# Editing a helical minibinder against a Flavobacteriaceae acylneuraminate cytidylyltransferase family protein

The surface covered by the binder lay near the C-terminus of the target, an acylneuraminate cytidylyltransferase family protein from Flavobacteriaceae. It was mostly helical and mixed nonpolar side chains with acidic and basic ones. The binder was a 75-residue miniprotein with two helices.

Target sequence: MKILGIIPARGGSKGVPGKNVRQFDGKPLLAYAVEAARESSKISKLVVNTEDKEISEVAKNLKCEVIHRNHEMAADNSPVIDAVLQTLNFLKENNNEEYDAVLLLQPTAPLRTGSDIDAAVKLLKSNPEKDAVISMAKVEDHHPARMYSIKEESLICQMPEYETRNRQELPELYIRNGCIYLVRTSVLKKEKTLIPPKKLAYIMESKWSVNVDTEMDAILLNELLKKWKKQKR

Starting binder sequence: SEERRLWREVERRNGRLRVAYDEYLRAARRLQRAQRAGDPERERRARRRYDRARREMMREYSRFKRAVRRFVDYD

All structures and binding effects described here were predicted by computation, and none is an experimental finding. Each trial edited the baseline, meaning the best design up to that point, and was compared with it.

## Trial 1

The edits N14→H and L17→A both fell in the binder's first helix. The starting design could not be placed reliably on the target, so neither old residue had assignable contacts. Predicted affinity after the edits stood above that of the start, and the pair entered the baseline.

Binder H14 lay against target M216 and hydrogen-bonded to target D217, while binder A17 also touched M216. Histidine offers both a flat ring and a hydrogen-bond donor, and the small alanine may have let the helix approach closely. Their separate contributions were not resolved.

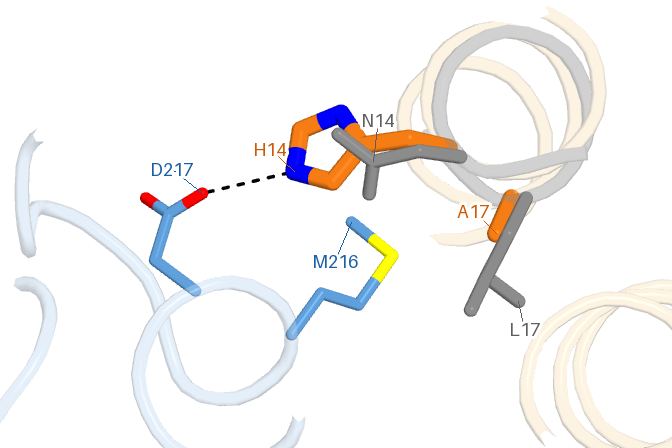
Binder edits N14→H and L17→A beside target M216 and D217, with old side chains in gray, new ones in orange and target residues in blue. Throughout, dashed lines are the polar contacts of just the one model drawn; the discussion ignores those that don't recur across predictions.

## Trial 2

Y61→Q replaced a tyrosine in the binder's second helix that rested on target M216. The binder with this edit was a comparable predicted hit to the baseline, which was kept.

Glutamine still reached M216, suggesting that this contact did not require an aromatic ring.

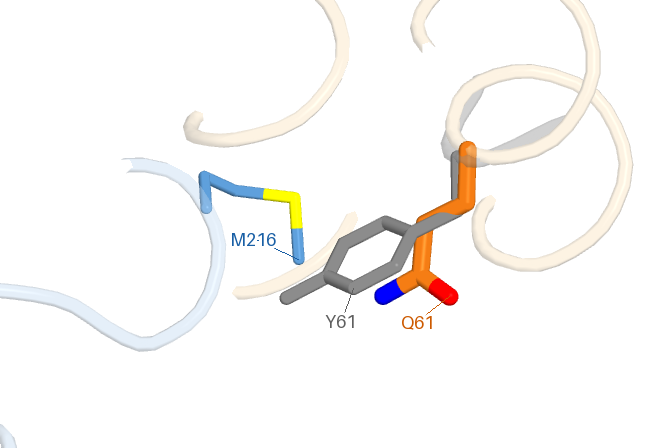
Binder edit Y61→Q beside target M216.

## Trial 3

H14→N was combined with K65→E. Binder H14 had contacted target M216 and D217, and binder K65 had leaned on target I219. Predicted binding suffered greatly, and both edits were discarded.

The binder no longer had a dependable placement. Asparagine restored the starting residue and removed the ring, while glutamate brought negative charge toward a helix with several acidic residues. Either change could have been responsible.

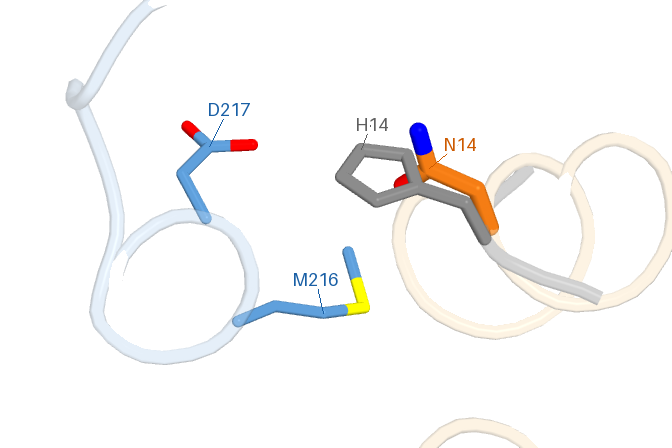
Binder edit H14→N with target M216 and D217.

## Trial 4

R18→K and F71→L were made together. Binder R18 had touched target T214 and M216, and binder F71 had sat among target K207, L224 and K227. The sequence containing these edits was predicted to bind far more loosely and was dropped.

Its position on the target became uncertain. Although charge and hydrophobicity were conserved, the flat guanidinium group and the aromatic ring were lost, so the shape of one or both side chains probably mattered.

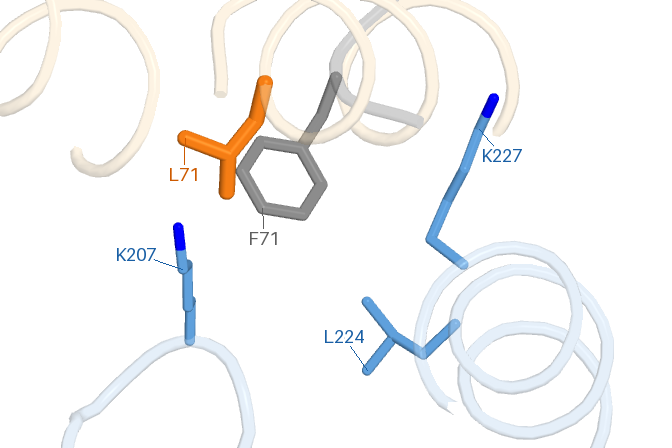
Binder edit F71→L with target K207, L224 and K227.

## Trial 5

This trial paired Y21→K with F71→W. Binder Y21 had no persistent partner at this stage, whereas binder F71 contacted target K207, L224 and K227. Predicted affinity fell far below that of the baseline, which remained in place.

No trustworthy arrangement of the complex emerged. Tryptophan may have been too large for the phenylalanine's site, but an effect of the new lysine could not be excluded.

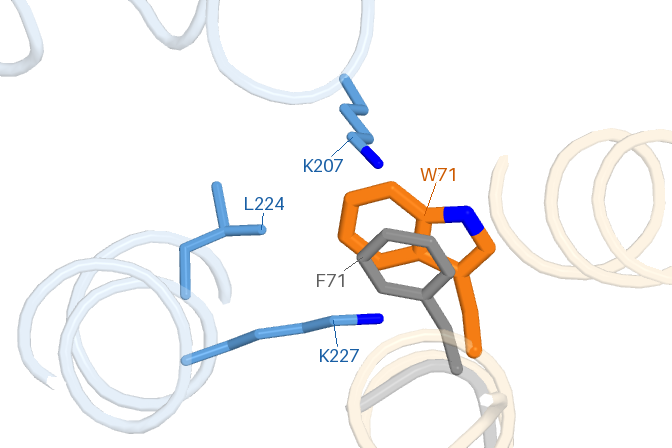
Binder edit F71→W with target K207, L224 and K227.

## Trial 6

F64→M changed a residue in the binder's second helix that had pressed against target M216. The edited binder was a much stronger predicted hit and became the baseline.

Binder M64 lay against target I219, and the interface shifted around it. Binder W7 gained a hydrogen bond to target S206, H14 met target L220, and R18 came against target D217. Contacts were lost between binder W7 and target L220, binder K65 and target I219, and binder V72 and target E223. The gain was attributable to this single edit, plausibly because flexible methionine let the helices settle better than a rigid ring had.

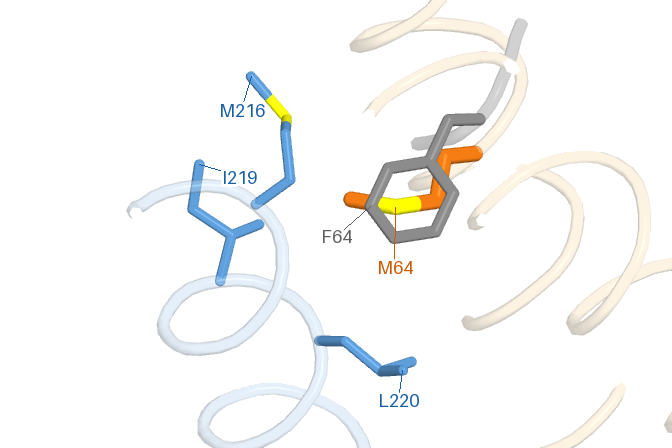
Binder edit F64→M with target M216, I219 and L220.

## Trial 7

E3→Q and Y21→L both altered the binder's first helix. E3 had formed a salt bridge with target K207, and Y21 by now rested on target E215 and M216. Binding worsened in the prediction, and neither edit was retained.

Binder Q3 made a hydrogen bond to K207 in place of the salt bridge. Binder L21 kept M216 but lost E215, and binder M64 also came to touch M216. Weaker charge pairing, reduced coverage by the smaller side chain, or both could explain the decline.

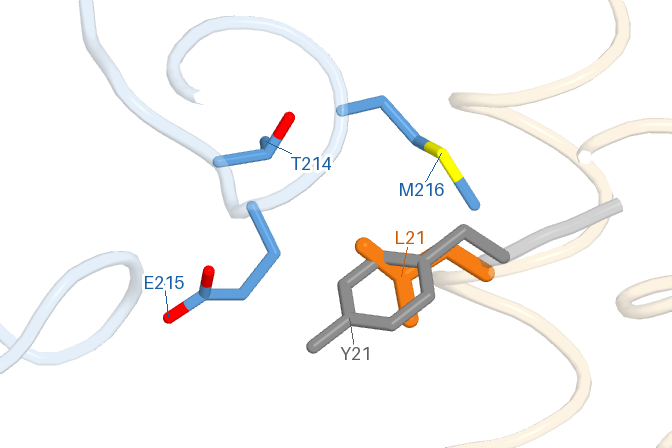
Binder edit Y21→L with target T214, E215 and M216.

## Trial 8

W7→Y accompanied R18→E. Binder W7 had hydrogen-bonded to target S206 and lain against S206, K207 and L224, while binder R18 had formed a salt bridge with target D217. This sequence was predicted to hold the target far less tightly and was set aside.

Binder Y7 hydrogen-bonded to the S206 backbone and still touched K207, but missed L224. Binder E18 hydrogen-bonded to target T214 and touched M216, yet placed its negative charge near D217. Binder M57 and Y61 both lost M216. Exchanging attraction for repulsion was a likely cost, though the smaller ring may also have contributed.

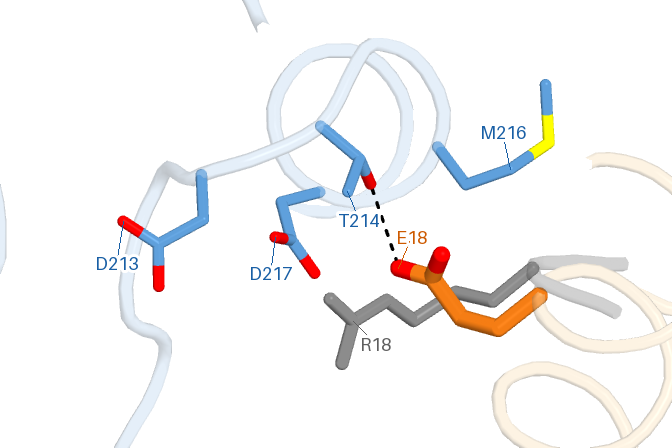
Binder edit R18→E with target D213, T214, M216 and D217.

## Trial 9

Q32→R changed a residue in the binder's first helix that had no lasting contact with the target. Predicted affinity stood about level with that of the baseline, and the edit was not adopted.

The arginine likewise found no partner, presumably because it lay outside the interface.

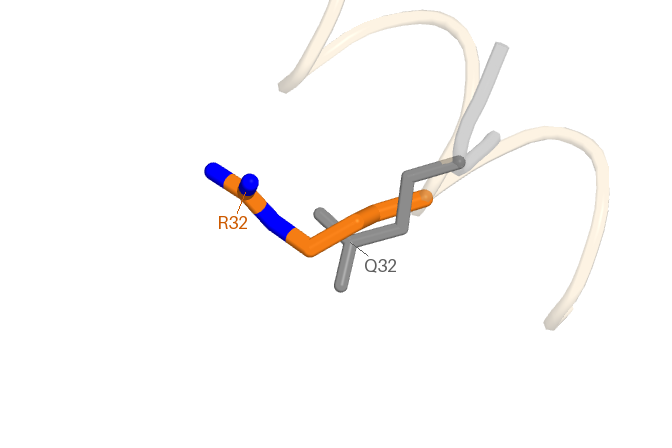
Binder edit Q32→R, with no target residue near enough to be drawn.

## Trial 10

Y61→V and V68→A shrank two side chains in the binder's second helix. Y61 had touched target M216 and I219, and V68 had touched target L220 and E223. The resulting binder was a stronger predicted hit, and both edits were carried forward.

Binder V61 kept only M216, and A68 only E223. Elsewhere, binder E3 gained a salt bridge with target K227 and binder V10 reached target L220, although binder E11 came near the like-charged target D141. Binder M57 lost M216, and R18 lost its side-on contact with D217 while keeping the salt bridge. Less bulk may have allowed a better overall fit, but neither edit could be credited alone.

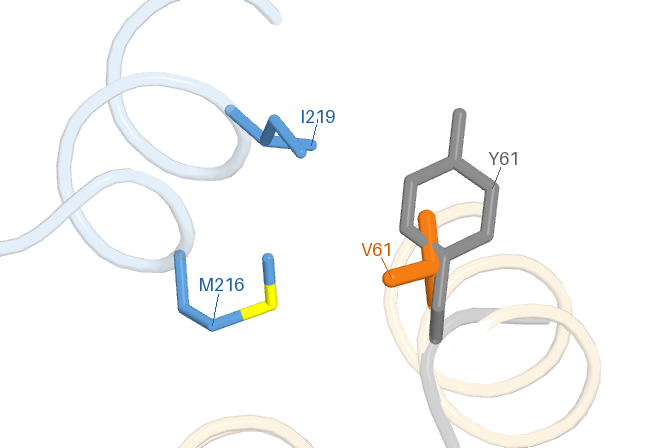
Binder edit Y61→V with target M216 and I219.

## Trial 11

A17→N was paired with Y21→T. Both old binder residues had bordered target M216, and Y21 had also touched target E215. Predicted binding deteriorated sharply, so the baseline was unchanged.

The binder could no longer be positioned with confidence. Asparagine put a larger, polar group beside the methionine, and threonine removed the ring that had covered it. Both residues also favor helices less than alanine does, so several causes were possible.

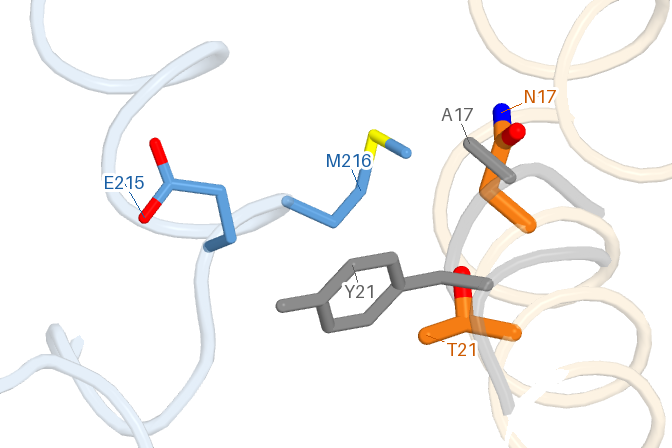
Binder edits Y21→T and A17→N with target E215 and M216.

## Trial 12

A68→Q lengthened a binder side chain that had touched target E223. The sequence containing it was predicted to bind much more loosely and was not kept.

Binder Q68 reached target L220 as well as E223, but binder V10 and M64 both lost L220, and binder E3 lost its salt bridge with target K227. New contacts from binder H14 to target D217 and binder V72 to E223 did not compensate. Since valine and alanine had both been accommodated here, the longer polar side chain probably crowded the site and displaced its neighbors.

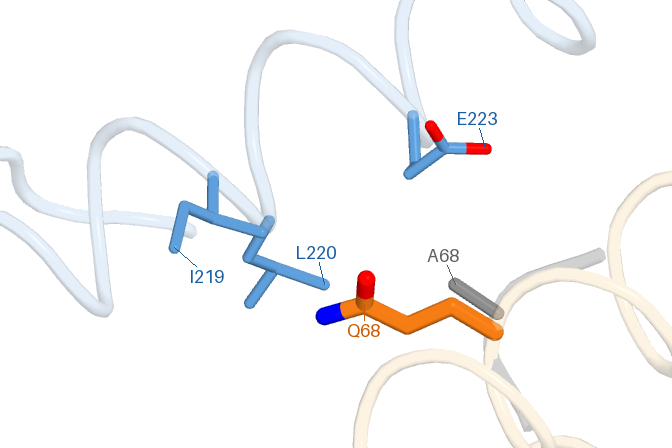
Binder edit A68→Q with target I219, L220 and E223.

## Trial 13

S62→R altered a position in the binder's second helix that did not consistently touch the target. Predicted affinity was essentially level with that of the baseline, which was retained.

Arginine also stayed clear of the target, suggesting that this position faced away despite adjoining an interface residue.

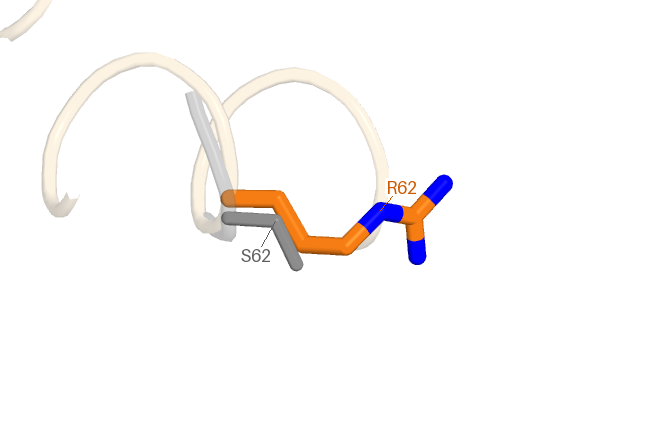
Binder edit S62→R, with no target residue within drawing range.

## Trial 14

V61→I slightly enlarged a binder residue resting on target M216. The edited binder was a comparable predicted hit, and valine was kept.

Isoleucine touched target I219 in addition to M216. Binder R69 moved near the like-charged target K226, while binder R8 moved away from target R167. Together with the earlier glutamine result, this suggested a permissive position where extra contact brought little benefit.

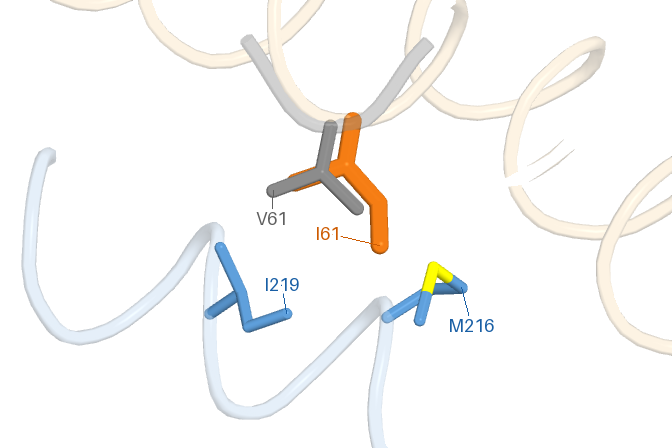
Binder edit V61→I with target M216 and I219.

## Trial 15

V10→A and V72→Y changed one residue in each binder helix. V10 had touched target L220, and V72 had lain along target K226 and K227. Predicted binding suffered heavily, and the edits were discarded.

Binder A10 fell short of the target, whereas Y72 kept both lysines. Binder M64 lost L220, and W7 lost its hydrogen bond to target S206. Binder H14 gained contact with target D217, F71 reached target W208, and R8 left the vicinity of target R167. Uncovering L220 was a plausible cause, although the bulky tyrosine may also have shifted the binder.

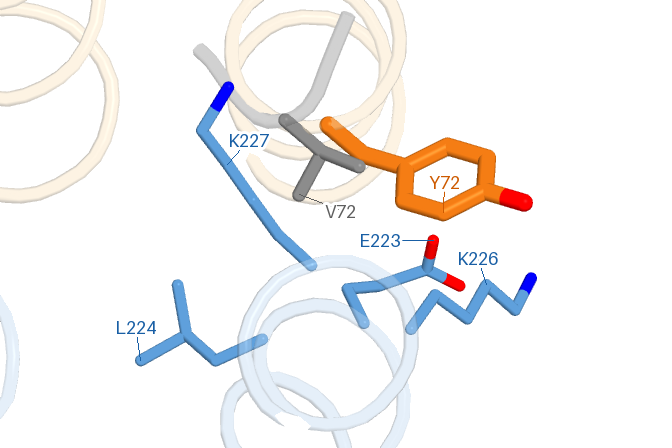
Binder edit V72→Y with target E223, L224, K226 and K227.

## The resulting design

The best design overall came from trial 10 and carried N14→H, L17→A, Y61→V, F64→M and V68→A. It was predicted to bind far better than the start, with a confidently modelled interface.

Final binder sequence: SEERRLWREVERRHGRARVAYDEYLRAARRLQRAQRAGDPERERRARRRYDRARREMMREVSRMKRAARRFVDYD

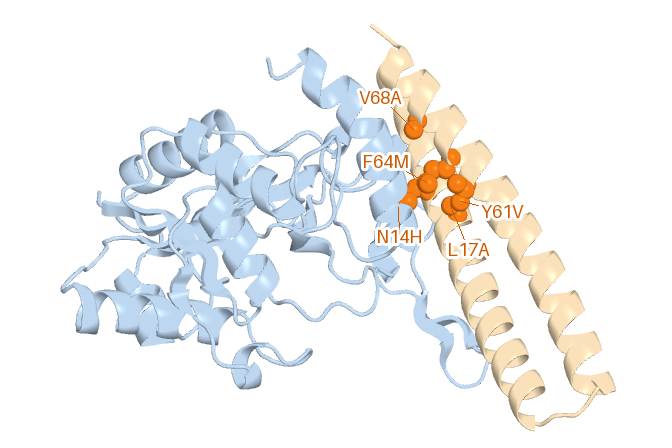
The whole final complex, with the target in pale blue, the binder in pale orange and side chains that differ from the start as orange spheres.

## What the predictions favored at this target

The predictions favored close nonpolar coverage of target M216, I219 and L220. Binder A17, R18, Y21 and V61 surrounded M216, while V10, H14, M64 and K65 covered the other two. The clearest single-edit lessons were flexible methionine over phenylalanine at binder position 64 and a small residue over glutamine at 68. Position 61 accepted varied side chains, and arginine at 32 or 62 made little difference.

Farther along, binder W7 and F71 met target K207 and L224, and V72 met target K226 and K227. Binder H14 and R18 gave target D217 a hydrogen bond and a salt bridge, and binder E3 paired with K207 and K227. Like charges remained close between binder R8 and target R167 and between binder E11 and target D141, but neither binder residue was edited.

On the less certain evidence of paired edits, the predictions favored keeping the rings at binder positions 7, 14, 21 and 71, alanine at 17, and the charges at 3, 18 and 65. They argued against placing an acid beside target D217, uncovering target L220, or adding bulk at binder positions 71 and 72.